# Side-chain replacements in an antibody Fv against a Halomonas DUF3568 protein

The starting design is an antibody Fv modelled against a DUF3568 family protein from Halomonas. Its loops gather around the target's C-terminal helix.

Target: MRRWLLGFVLTVTLGGCASMAPPAPAEPATGNVPGSVVEVLDESMALLMESGYVIRHADADLGRVEAILGRWPGYRVRLEVQPAERGSRVEMTALRGGYPLPPDLLEPWLMTLRSRLGSGL

Starting design: VH: QVQLVQSGAEVKKPGASVKVSCKASGYTFTDYYMHWVRQAPGQGLEWMGRIDPSDGDTKYAPRLQDRVTMTRDTSTSTVYMELSSLRSEDTAVYYCARLDLVLDRYKTVWGQGTTVTVSS VL: DVVMTQSPLSLPVTLGQPASISCKSSQSVYEEIVGTYLNWFQQRPGQSPRRLIYKVSNRDSGVPDRFSGSGSGTDFTLKISRVEAEDVGVYYCMQSLYFPATFGQGTRLEIK

Computed backbone of the complex, before any changes:
């Protein structure tokens, strides 16, 4: 199997011939938020449901939420929440039509969650 | 009340650095991002970056990334913005701001601005 | 970077008349999972900026209802239904969906 570049070479094929590389794994969006893991999970589920998502899994022991939105092209969201020194740390991934969204595009969602969890002053 | 108070005006020569402070009061400092925005004379607003005071995490505008540093001191509820290798184009008013860029769940508050003049 | 282009850059208006400011983004500022993060700011002479509108059309508390925002995709509008003397200043659109956050060039509203 191992070819060498075809890339290089190589190119040569045709296809462009760069050898086929596997897709890079999606990097999660991350952020710190105030509140305990349970408070953050509850607020995350509320925010997702207000946006029309259906919660598929919620697991307080793992700190995990999974949700889907069936509106074309289809969205799947996964949150993982762990305790942090001050509040909680959230990791978020999402698929749009089965393809990973880049983490910078998810940052506004994390900012919204943080805003909802803040003191409101 | 929520308040952001910035350090005073600075005059610098090209090639120097400037460090502007922004002291927060009236709220839990570590719960909210702090943003920096600048405005050159007669020009519009430019977002420079933001810092998360809870852990010091930063994101900088790519055009400034190699010259800007934002830090914070949680014991004094103060953020700092340092801009190095100053040029005349860096002459501006520099604002710190607690911005809710996504909702209206907390008040957006701006510092009074700090004028930095770079001249040779 | 997403470029935000405002028009007009200078807007003289008679008191009591409507005003309209256009903002166009170089790419859509909408993502279904998060929404549209298009903001409008006002900067009165000699003052720090303040936010008027968030998420296209939502007024901040304390903003008069003569201010309204609309638009979608790449085309957005701020309207003032009847301009008052206190509305003099510079208006900026800003997108906060894509990194880095970016402002339009500003529209200077003046009373003629």
């Amino acid at each position: 199997m191992r070819r060498w570049l075809l890339g290089f070479v190589l190119t040569v094929t045709l296809g462009g011939c760069a050898s086929m590389a596997p897709p890079a794994p999606a990097e999660p969006a991350t952020g710190n938020v105030p509140g305990s893991v349970v408070e953050v999970l509850d607020e995350s589920m509320a925010l997702l449901m207000e946006s029309g998502y259906v919660i598929r899994h919620a697991d307080a022991d793992l700190g995990r939420v999974e949700a889907i939105l069936g509106r074309w092209p289809g969205y799947r969201v996964r949150l993982e929440v762990q305790p942090a020194e001050r509040g909680s740390r959230v990791e978020m991934t999402a698929l749009r039509g089965g393809y990973p969204l880049p983490p910078d595009l998810l940052e506004p969602w994390l900012m919204t969650l943080r805003s909802r969890l803040g003191s409101g002053l | 009340q929520v308040q952001l108070v910035q350090s005073g005006a600075e005059v610098k020569k090209p090639g120097a650095s400037v460090k502007v402070s922004c002291k927060a009061s009236g709220y839990t400092f570590t719960d909210y991002y702090m943003h920096w925005v600048r405005q050159a004379p007669g020009q519009g607003l430019e977002w420079m970056g933001r810092i998360d005071p809870s852990d010091g995490d930063t994101k900088y505008a790519p055009r400034l990334q190699d010259r800007v540093t934002m830090t914070r001191d949680t014991s004094t509820s103060t953020v700092y913005m340092e801009l190095s290798s100053l040029r005349s184009e860096d002459t501006a008013v520099y604002y710190c701001a607690r911005l809710d860029l996504v909702l209206d769940r907390y008040k957006t508050v701006w510092g009074q601005g700090t004028t930095v003049t770079v001249s040779s | 970077d997403v470029v935000m282009t405002q028009s007009p850059l200078s807007l003289p208006v008679t008191l009591g008349q409507p005003a309209s400011i256009s903002c166009k983004s170089s790419q859509s500022v909408y993502e279904e999972i998060v929404g549209t993060y298009l903001n409008w700011f006002q900067q009165r002479p000699g003052q720090s900026p303040r936010r008027l509108i968030y998420k296209v059309s939502n007024r901040d508390s304390g903003v008069p209802d003569r201010f309204s925002g609309s638009g979608s995709g790449t085309d957005f509008t701020l309207k003032i239904s009847r301009v008052e003397a206190e509305d003099v200043g510079v208006y900026y659109c800003m997108q906060s969906l894509y990194f880095p956050a970016t402002f339009g060039q500003g529209t200077r509203l003046e009373i003629k």

Numbering is sequential along each chain. Antibody residues are always marked heavy or light, and all others belong to the target. The heavy chain forms salt bridges with Asp104, Glu107 and Arg114 and follows the helix to the tail ending at Leu121. The light chain covers Leu105, Pro108, Trp109 and neighbouring strands.

All structures and binding outcomes here come from computation, not measurement. Each variant is compared with the template, the best design so far.

## 1. Light A101Y

Problem: Light Ala101, in CDR-L3, makes no steady target contact. What does tyrosine do here?

Solution: The replacement is predicted to be advantageous and enters the template. The tyrosine hydrogen bonds to Glu107, although heavy Val2 loses its packing on Leu121. A longer, polar side chain probably helps by reaching a carboxylate that alanine cannot.

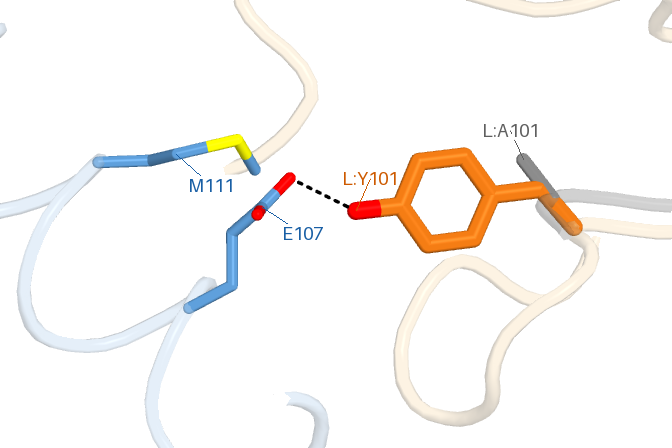
Light A101Y near target Glu107 and Met111, with the old side chain gray, the new one orange and target residues blue. Each close-up shows one of several predicted models, with close polar atoms joined by dashes; the discussion ignores those that don't recur across predictions.

## 2. Heavy R105Y + light E32L

Problem: Heavy Arg105 lies against Ser115 and Arg116, hydrogen bonding to the latter's backbone. Light Glu32 touches Leu69 and Tyr75 and pairs with Arg71. Can both charges go?

Solution: The pair is predicted to be severely damaging, so the template stays. The model cannot place this variant reliably, which leaves no contacts to explain the result or single out either replacement.

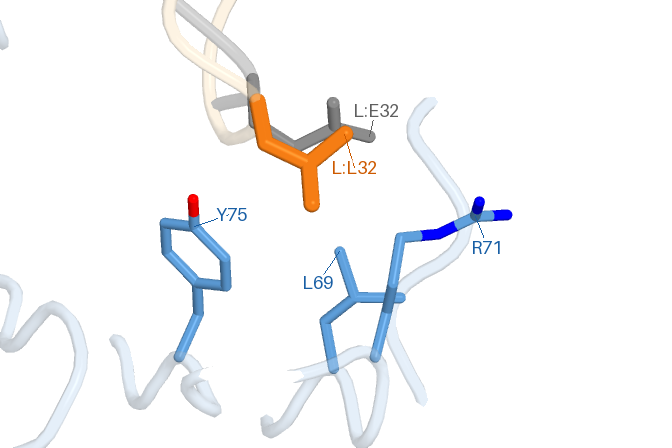
Light E32L with target Leu69, Arg71 and Tyr75.

## 3. Light Y37Q

Problem: Light Tyr37, in CDR-L1, rests on Pro108 and hydrogen bonds to Thr112. How does glutamine compare?

Solution: Glutamine is predicted to stabilize the complex and is carried forward. It keeps the Pro108 contact without the Thr112 bond. Among other shifts, light Ile33 gains packing on Trp109 and heavy Tyr33 on Glu107. A slimmer side chain may let the surrounding loops settle better against the helix.

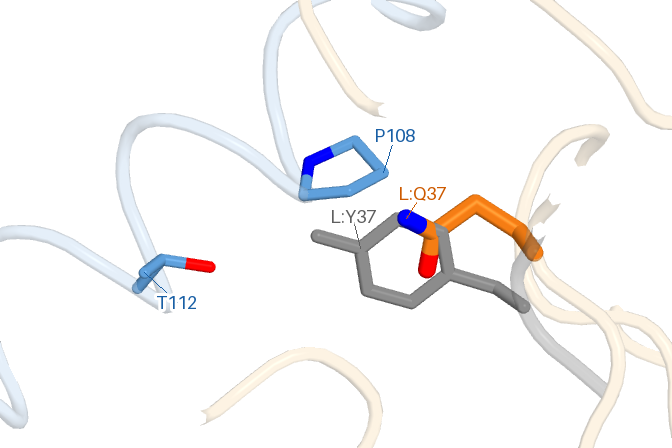
Light Y37Q beside target Pro108 and Thr112.

## 4. Heavy V102F + light E32V

Problem: Heavy Val102, in CDR-H3, touches Pro108 and Thr112, while light Glu32 meets Leu69, Tyr75 and Arg71. What follows from making both more hydrophobic?

Solution: The pair is predicted to be tolerated, without gain, and is not kept. Phenylalanine contacts Pro108 and Met111. Valine retains Leu69 and Tyr75 but loses the salt bridge to Arg71. A new hydrogen bond from light Tyr30 to that arginine may compensate.

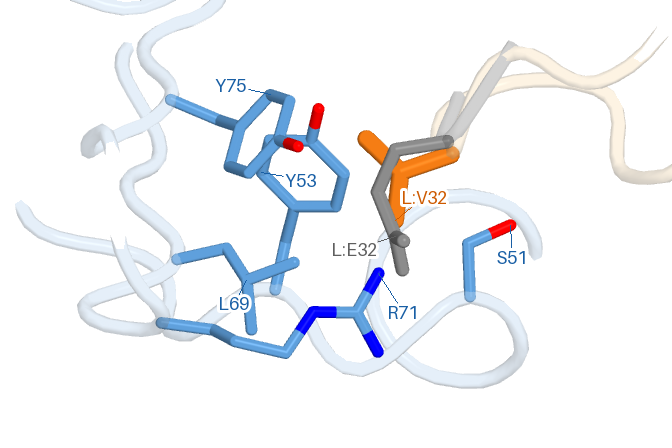
Light E32V among target Ser51, Tyr53, Leu69, Arg71 and Tyr75.

## 5. Light Q37W

Problem: Light Gln37 sits against Pro108. How does tryptophan fare there?

Solution: It is predicted to destabilize the complex, and glutamine stays. The indole still meets Pro108, but heavy Tyr33 loses Glu107, even as a few contacts form elsewhere. Together with the tyrosine result, this suggests that bulky aromatics fit this position poorly.

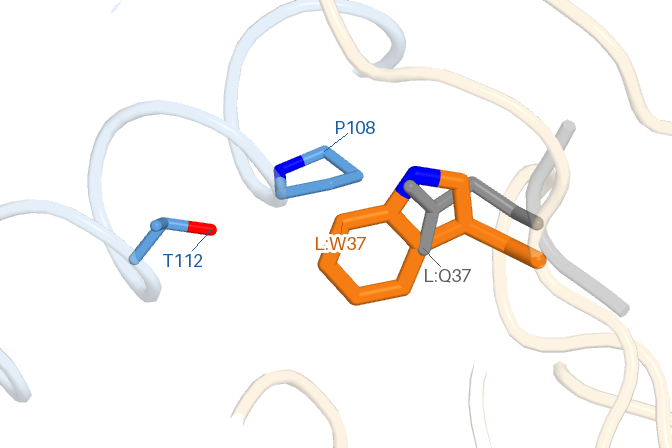
Light Q37W beside target Pro108 and Thr112.

## 6. Heavy S54W

Problem: Heavy Ser54, in CDR-H2, hydrogen bonds to Asn32. What happens when tryptophan takes its place?

Solution: This variant is predicted to be advantageous and becomes the template. The ring spreads across Asn32, Val33, Pro34, Arg86 and Arg114. Reaching beyond Asn32 toward Arg86 probably outweighs the losses, which include a salt bridge between heavy Asp55 and Arg89.

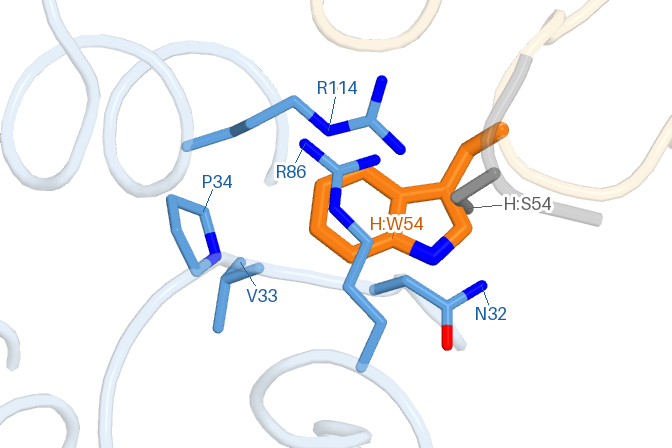
Heavy S54W with target Asn32, Val33, Pro34, Arg86 and Arg114.

## 7. Heavy R105V

Problem: Heavy Arg105, in CDR-H3, now hydrogen bonds to the backbone of Ser115. Does a change to valine matter?

Solution: Predicted stability is essentially unchanged, and the template keeps arginine. Valine finds no lasting contact, and heavy Val102 and heavy Tyr106 each lose some packing. The arginine's backbone bond appears to contribute little overall.

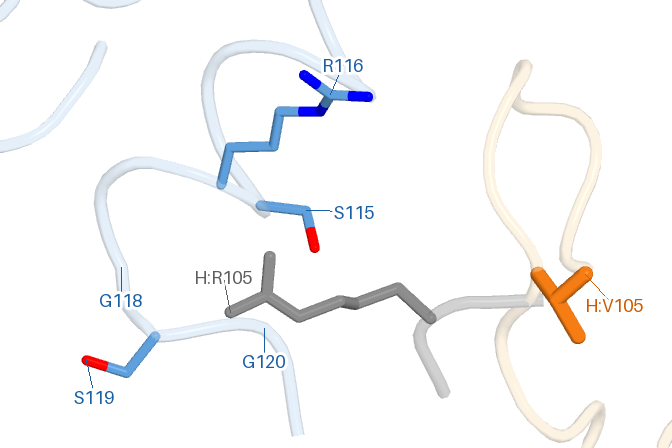
Heavy R105V near target Ser115, Arg116, Gly118, Ser119 and Gly120.

## 8. Light V34W + light Q37S

Problem: In CDR-L1, light Val34 lies on Pro108 and Trp109, and light Gln37 only grazes Pro108. What if the first grows while the second shrinks?

Solution: The combination is predicted to destabilize the complex greatly and is dropped. Tryptophan contacts Leu106 and Trp109 and hydrogen bonds to the Leu105 backbone, while serine makes no steady contact. Neither holds Pro108. The large ring may disturb how the loop sits, but the two effects cannot be separated.

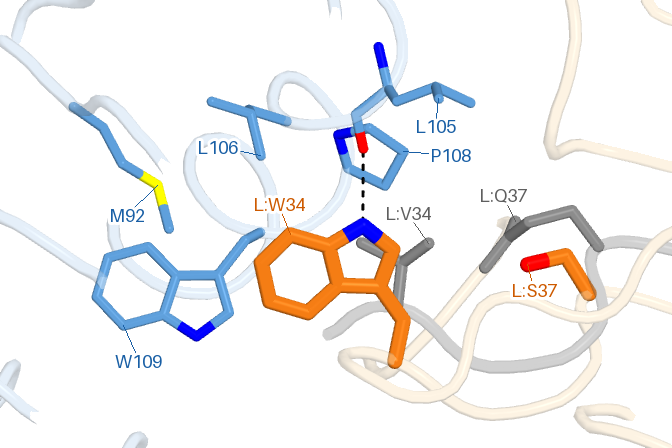
Light V34W + light Q37S with target Met92, Leu105, Leu106, Pro108 and Trp109.

## 9. Heavy Y32S + heavy L103T

Problem: Heavy Tyr32, in CDR-H1, brushes Arg114 and the tail from Ser119 to Leu121. Heavy Leu103, in CDR-H3, contacts Thr112. What do smaller, polar residues do?

Solution: Together they are predicted to stabilize the complex, and both join the template. Serine only skims Arg114, and threonine keeps Thr112. The new contacts arise nearby: heavy Asp31 hydrogen bonds to Ser119, heavy Asp100 to Ser115, and heavy Val102 meets Met111. Removing bulk may let these neighbours engage, though neither replacement can be credited alone.

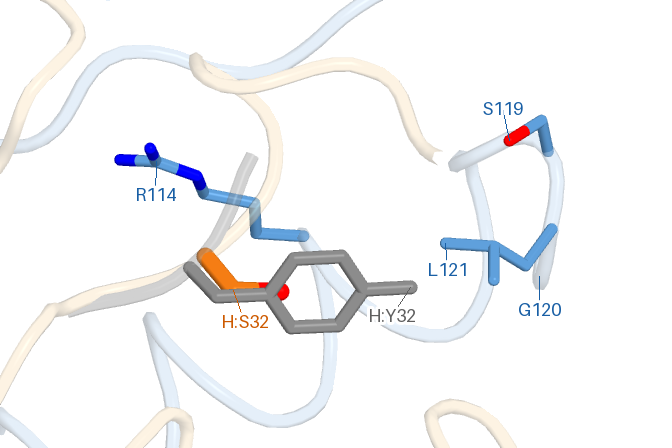
Heavy Y32S near target Arg114, Ser119, Gly120 and Leu121.

## 10. Heavy R105K

Problem: In this template, heavy Arg105 bonds to the backbones of Ser115 and Gly118 and touches Arg116 and Gly120. How does lysine compare?

Solution: Lysine is predicted to be tolerated but no better, so arginine remains. It hydrogen bonds to the backbones of Ser115, Arg116 and Gly118 and still touches Gly120. Either long cation can donate to backbone carbonyls, although the valine variant suggests that these bonds are dispensable.

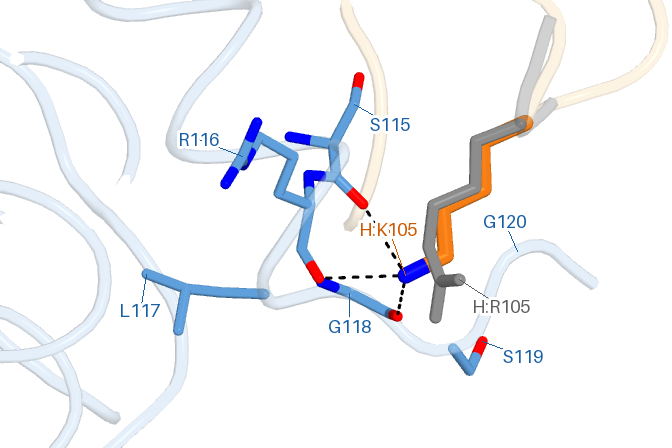
Heavy R105K along target Ser115 through Gly120.

## 11. Heavy D55G

Problem: Heavy Asp55, in CDR-H2, hydrogen bonds to Asn32. What is the effect of removing its side chain?

Solution: The change is predicted to be neutral and is not adopted. Glycine hardly reaches Asn32, while heavy Thr30 gains packing on Arg86 and heavy Tyr33 on Arg114. The lost bond is probably either weak or offset by these contacts.

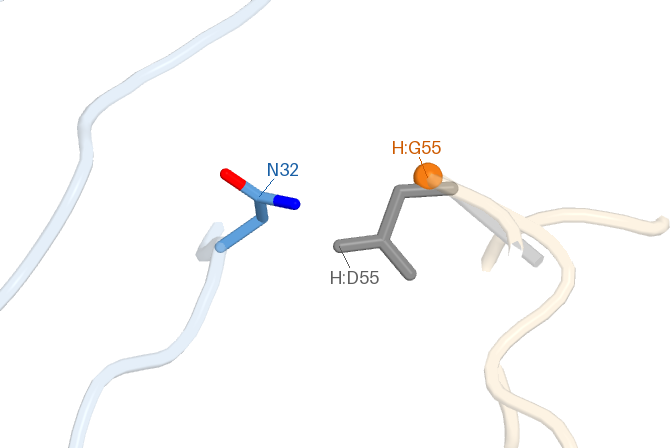
Heavy D55G beside target Asn32.

## 12. Heavy D52Y + light E32L

Problem: Heavy Asp52 forms a salt bridge with Arg114. Light Glu32 forms another with Arg71 while touching Leu69 and Tyr75. What happens without both acids?

Solution: The double replacement is predicted to be tolerated, leaving the template as it is. Tyrosine lies against Arg114, and leucine against Tyr53, Leu69 and Tyr75, so packing may substitute for charge pairing. CDR-H1 also trades bonds to Arg86 and Arg114 for bonds to the tail. Light E32L is thus acceptable here, which hints that variant 2 suffered from heavy R105Y or from that particular combination.

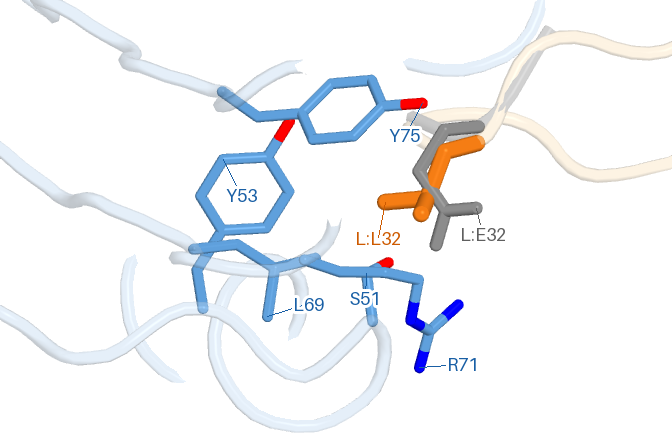
Light E32L among target Ser51, Tyr53, Leu69, Arg71 and Tyr75.

## 13. Heavy W54N

Problem: Heavy Trp54 covers Asn32, Val33, Pro34, Arg86 and Arg114. How does the smaller asparagine fare?

Solution: The complex is predicted to be about as stable as before, and tryptophan is retained. Asparagine touches Asn32 and makes a backbone hydrogen bond to Arg86. Both residues engage Arg86 where serine did not, which may matter more than the size of the ring.

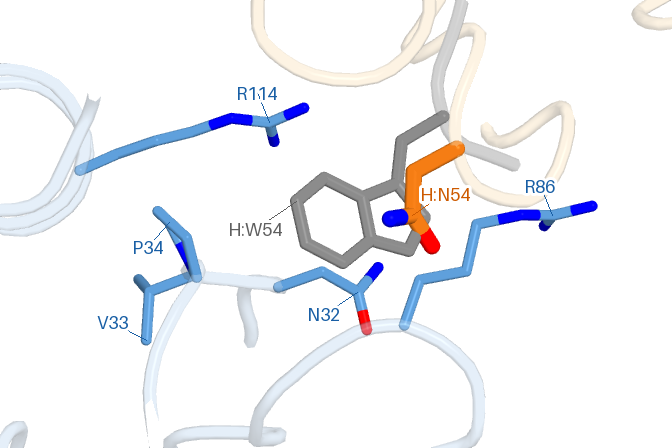
Heavy W54N with target Asn32, Val33, Pro34, Arg86 and Arg114.

## 14. Light Y101R

Problem: Light Tyr101 now makes only glancing contact with Glu107. What does a positive charge do here?

Solution: Arginine is predicted to be tolerated, with no advantage, so tyrosine stays. A salt bridge to Glu107 does form. It may add little because heavy Arg50 already pairs with that carboxylate, and taking a charge out of water has a cost.

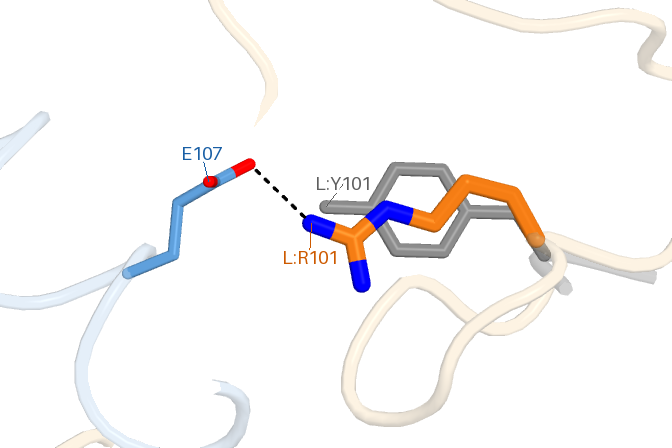
Light Y101R beside target Glu107.

## 15. Heavy Y106D

Problem: Heavy Tyr106, in CDR-H3, lies against Ser115, Gly118, Gly120 and Leu121 and bonds to the backbones of Ser119 and Gly120. What does aspartate do in its place?

Solution: This replacement is predicted to be damaging and is set aside. Aspartate has no stable contact, and heavy Asp31 and heavy Asp100 lose their hydrogen bonds to the target. A negative charge plausibly sits badly near the tail's backbone carbonyls.

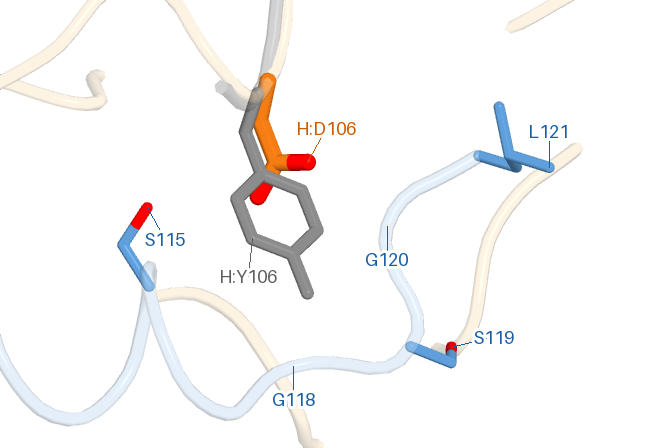
Heavy Y106D near target Ser115 and Gly118 through Leu121.

## 16. Heavy Y33D

Problem: Heavy Tyr33, in CDR-H1, rests on Glu107 and Met111. How does aspartate fare at this site?

Solution: No real change in stability is predicted, and the template stands. Aspartate forms a salt bridge with Arg114 but also lies close to the negative Glu107. The attraction probably balances that repulsion and the lost packing.

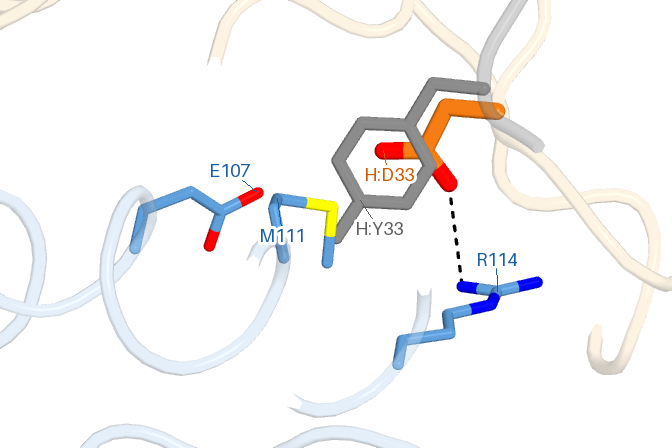
Heavy Y33D with target Glu107, Met111 and Arg114.

## 17. Heavy Y106N

Problem: Heavy Tyr106 contacts Ser115 and holds the tail through packing and backbone hydrogen bonds. What happens with asparagine?

Solution: Asparagine is predicted to be tolerated, though it does not displace tyrosine. It only brushes Ser115, Gly120 and Leu121, and neighbouring bonds to Ser119 and Gly118 disappear. Since asparagine resembles aspartate in size, the damage in variant 15 likely owes more to charge than to losing the ring.

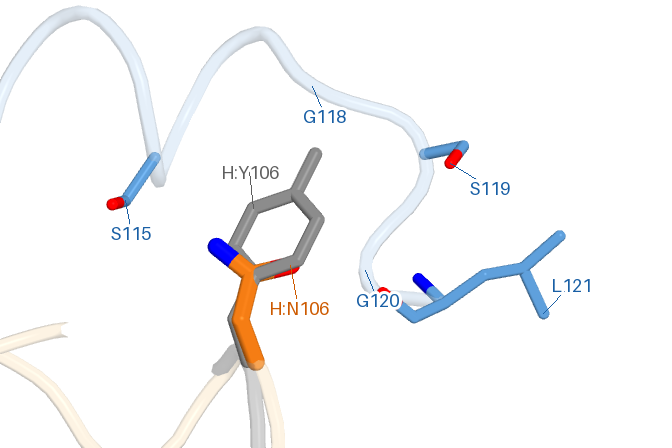
Heavy Y106N near target Ser115 and Gly118 through Leu121.

## The resulting design and what the target wants

The best design is variant 9, which carries heavy Y32S + S54W + L103T and light Y37Q + A101Y. Its interface is modelled with confidence, and the complex is predicted to be far more stable than the starting one.

Final design: VH: QVQLVQSGAEVKKPGASVKVSCKASGYTFTDSYMHWVRQAPGQGLEWMGRIDPWDGDTKYAPRLQDRVTMTRDTSTSTVYMELSSLRSEDTAVYYCARLDLVTDRYKTVWGQGTTVTVSS VL: DVVMTQSPLSLPVTLGQPASISCKSSQSVYEEIVGTQLNWFQQRPGQSPRRLIYKVSNRDSGVPDRFSGSGSGTDFTLKISRVEAEDVGVYYCMQSLYFPYTFGQGTRLEIK

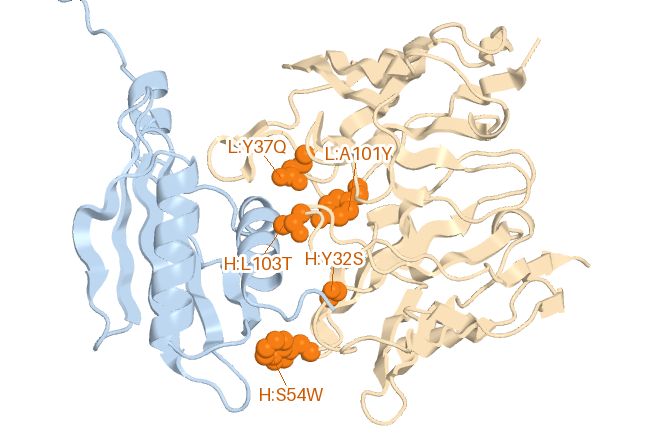
The whole final complex, with the target pale blue, the binder pale orange and side chains that differ from the start as orange spheres.

The predictions favor a binder that covers the helix face at Leu105, Pro108, Trp109 and Met111 with nonpolar residues such as light Val34, light Leu97 and heavy Val102. Beside that patch, they prefer glutamine to an aromatic at light 37, and a long hydrogen bond donor facing Glu107 at light 101. Heavy 54 does best with a residue that engages both Asn32 and Arg86, whether tryptophan or asparagine. Small polar residues are favored at heavy 32 and heavy 103, taken as a pair.

Several conspicuous polar contacts appear negotiable, including those of heavy Asp52, heavy Asp55, heavy Arg105 and light Glu32. The predictions argue against aspartate at heavy 106, tryptophan at light 37, and the combinations light V34W + Q37S and heavy R105Y + light E32L.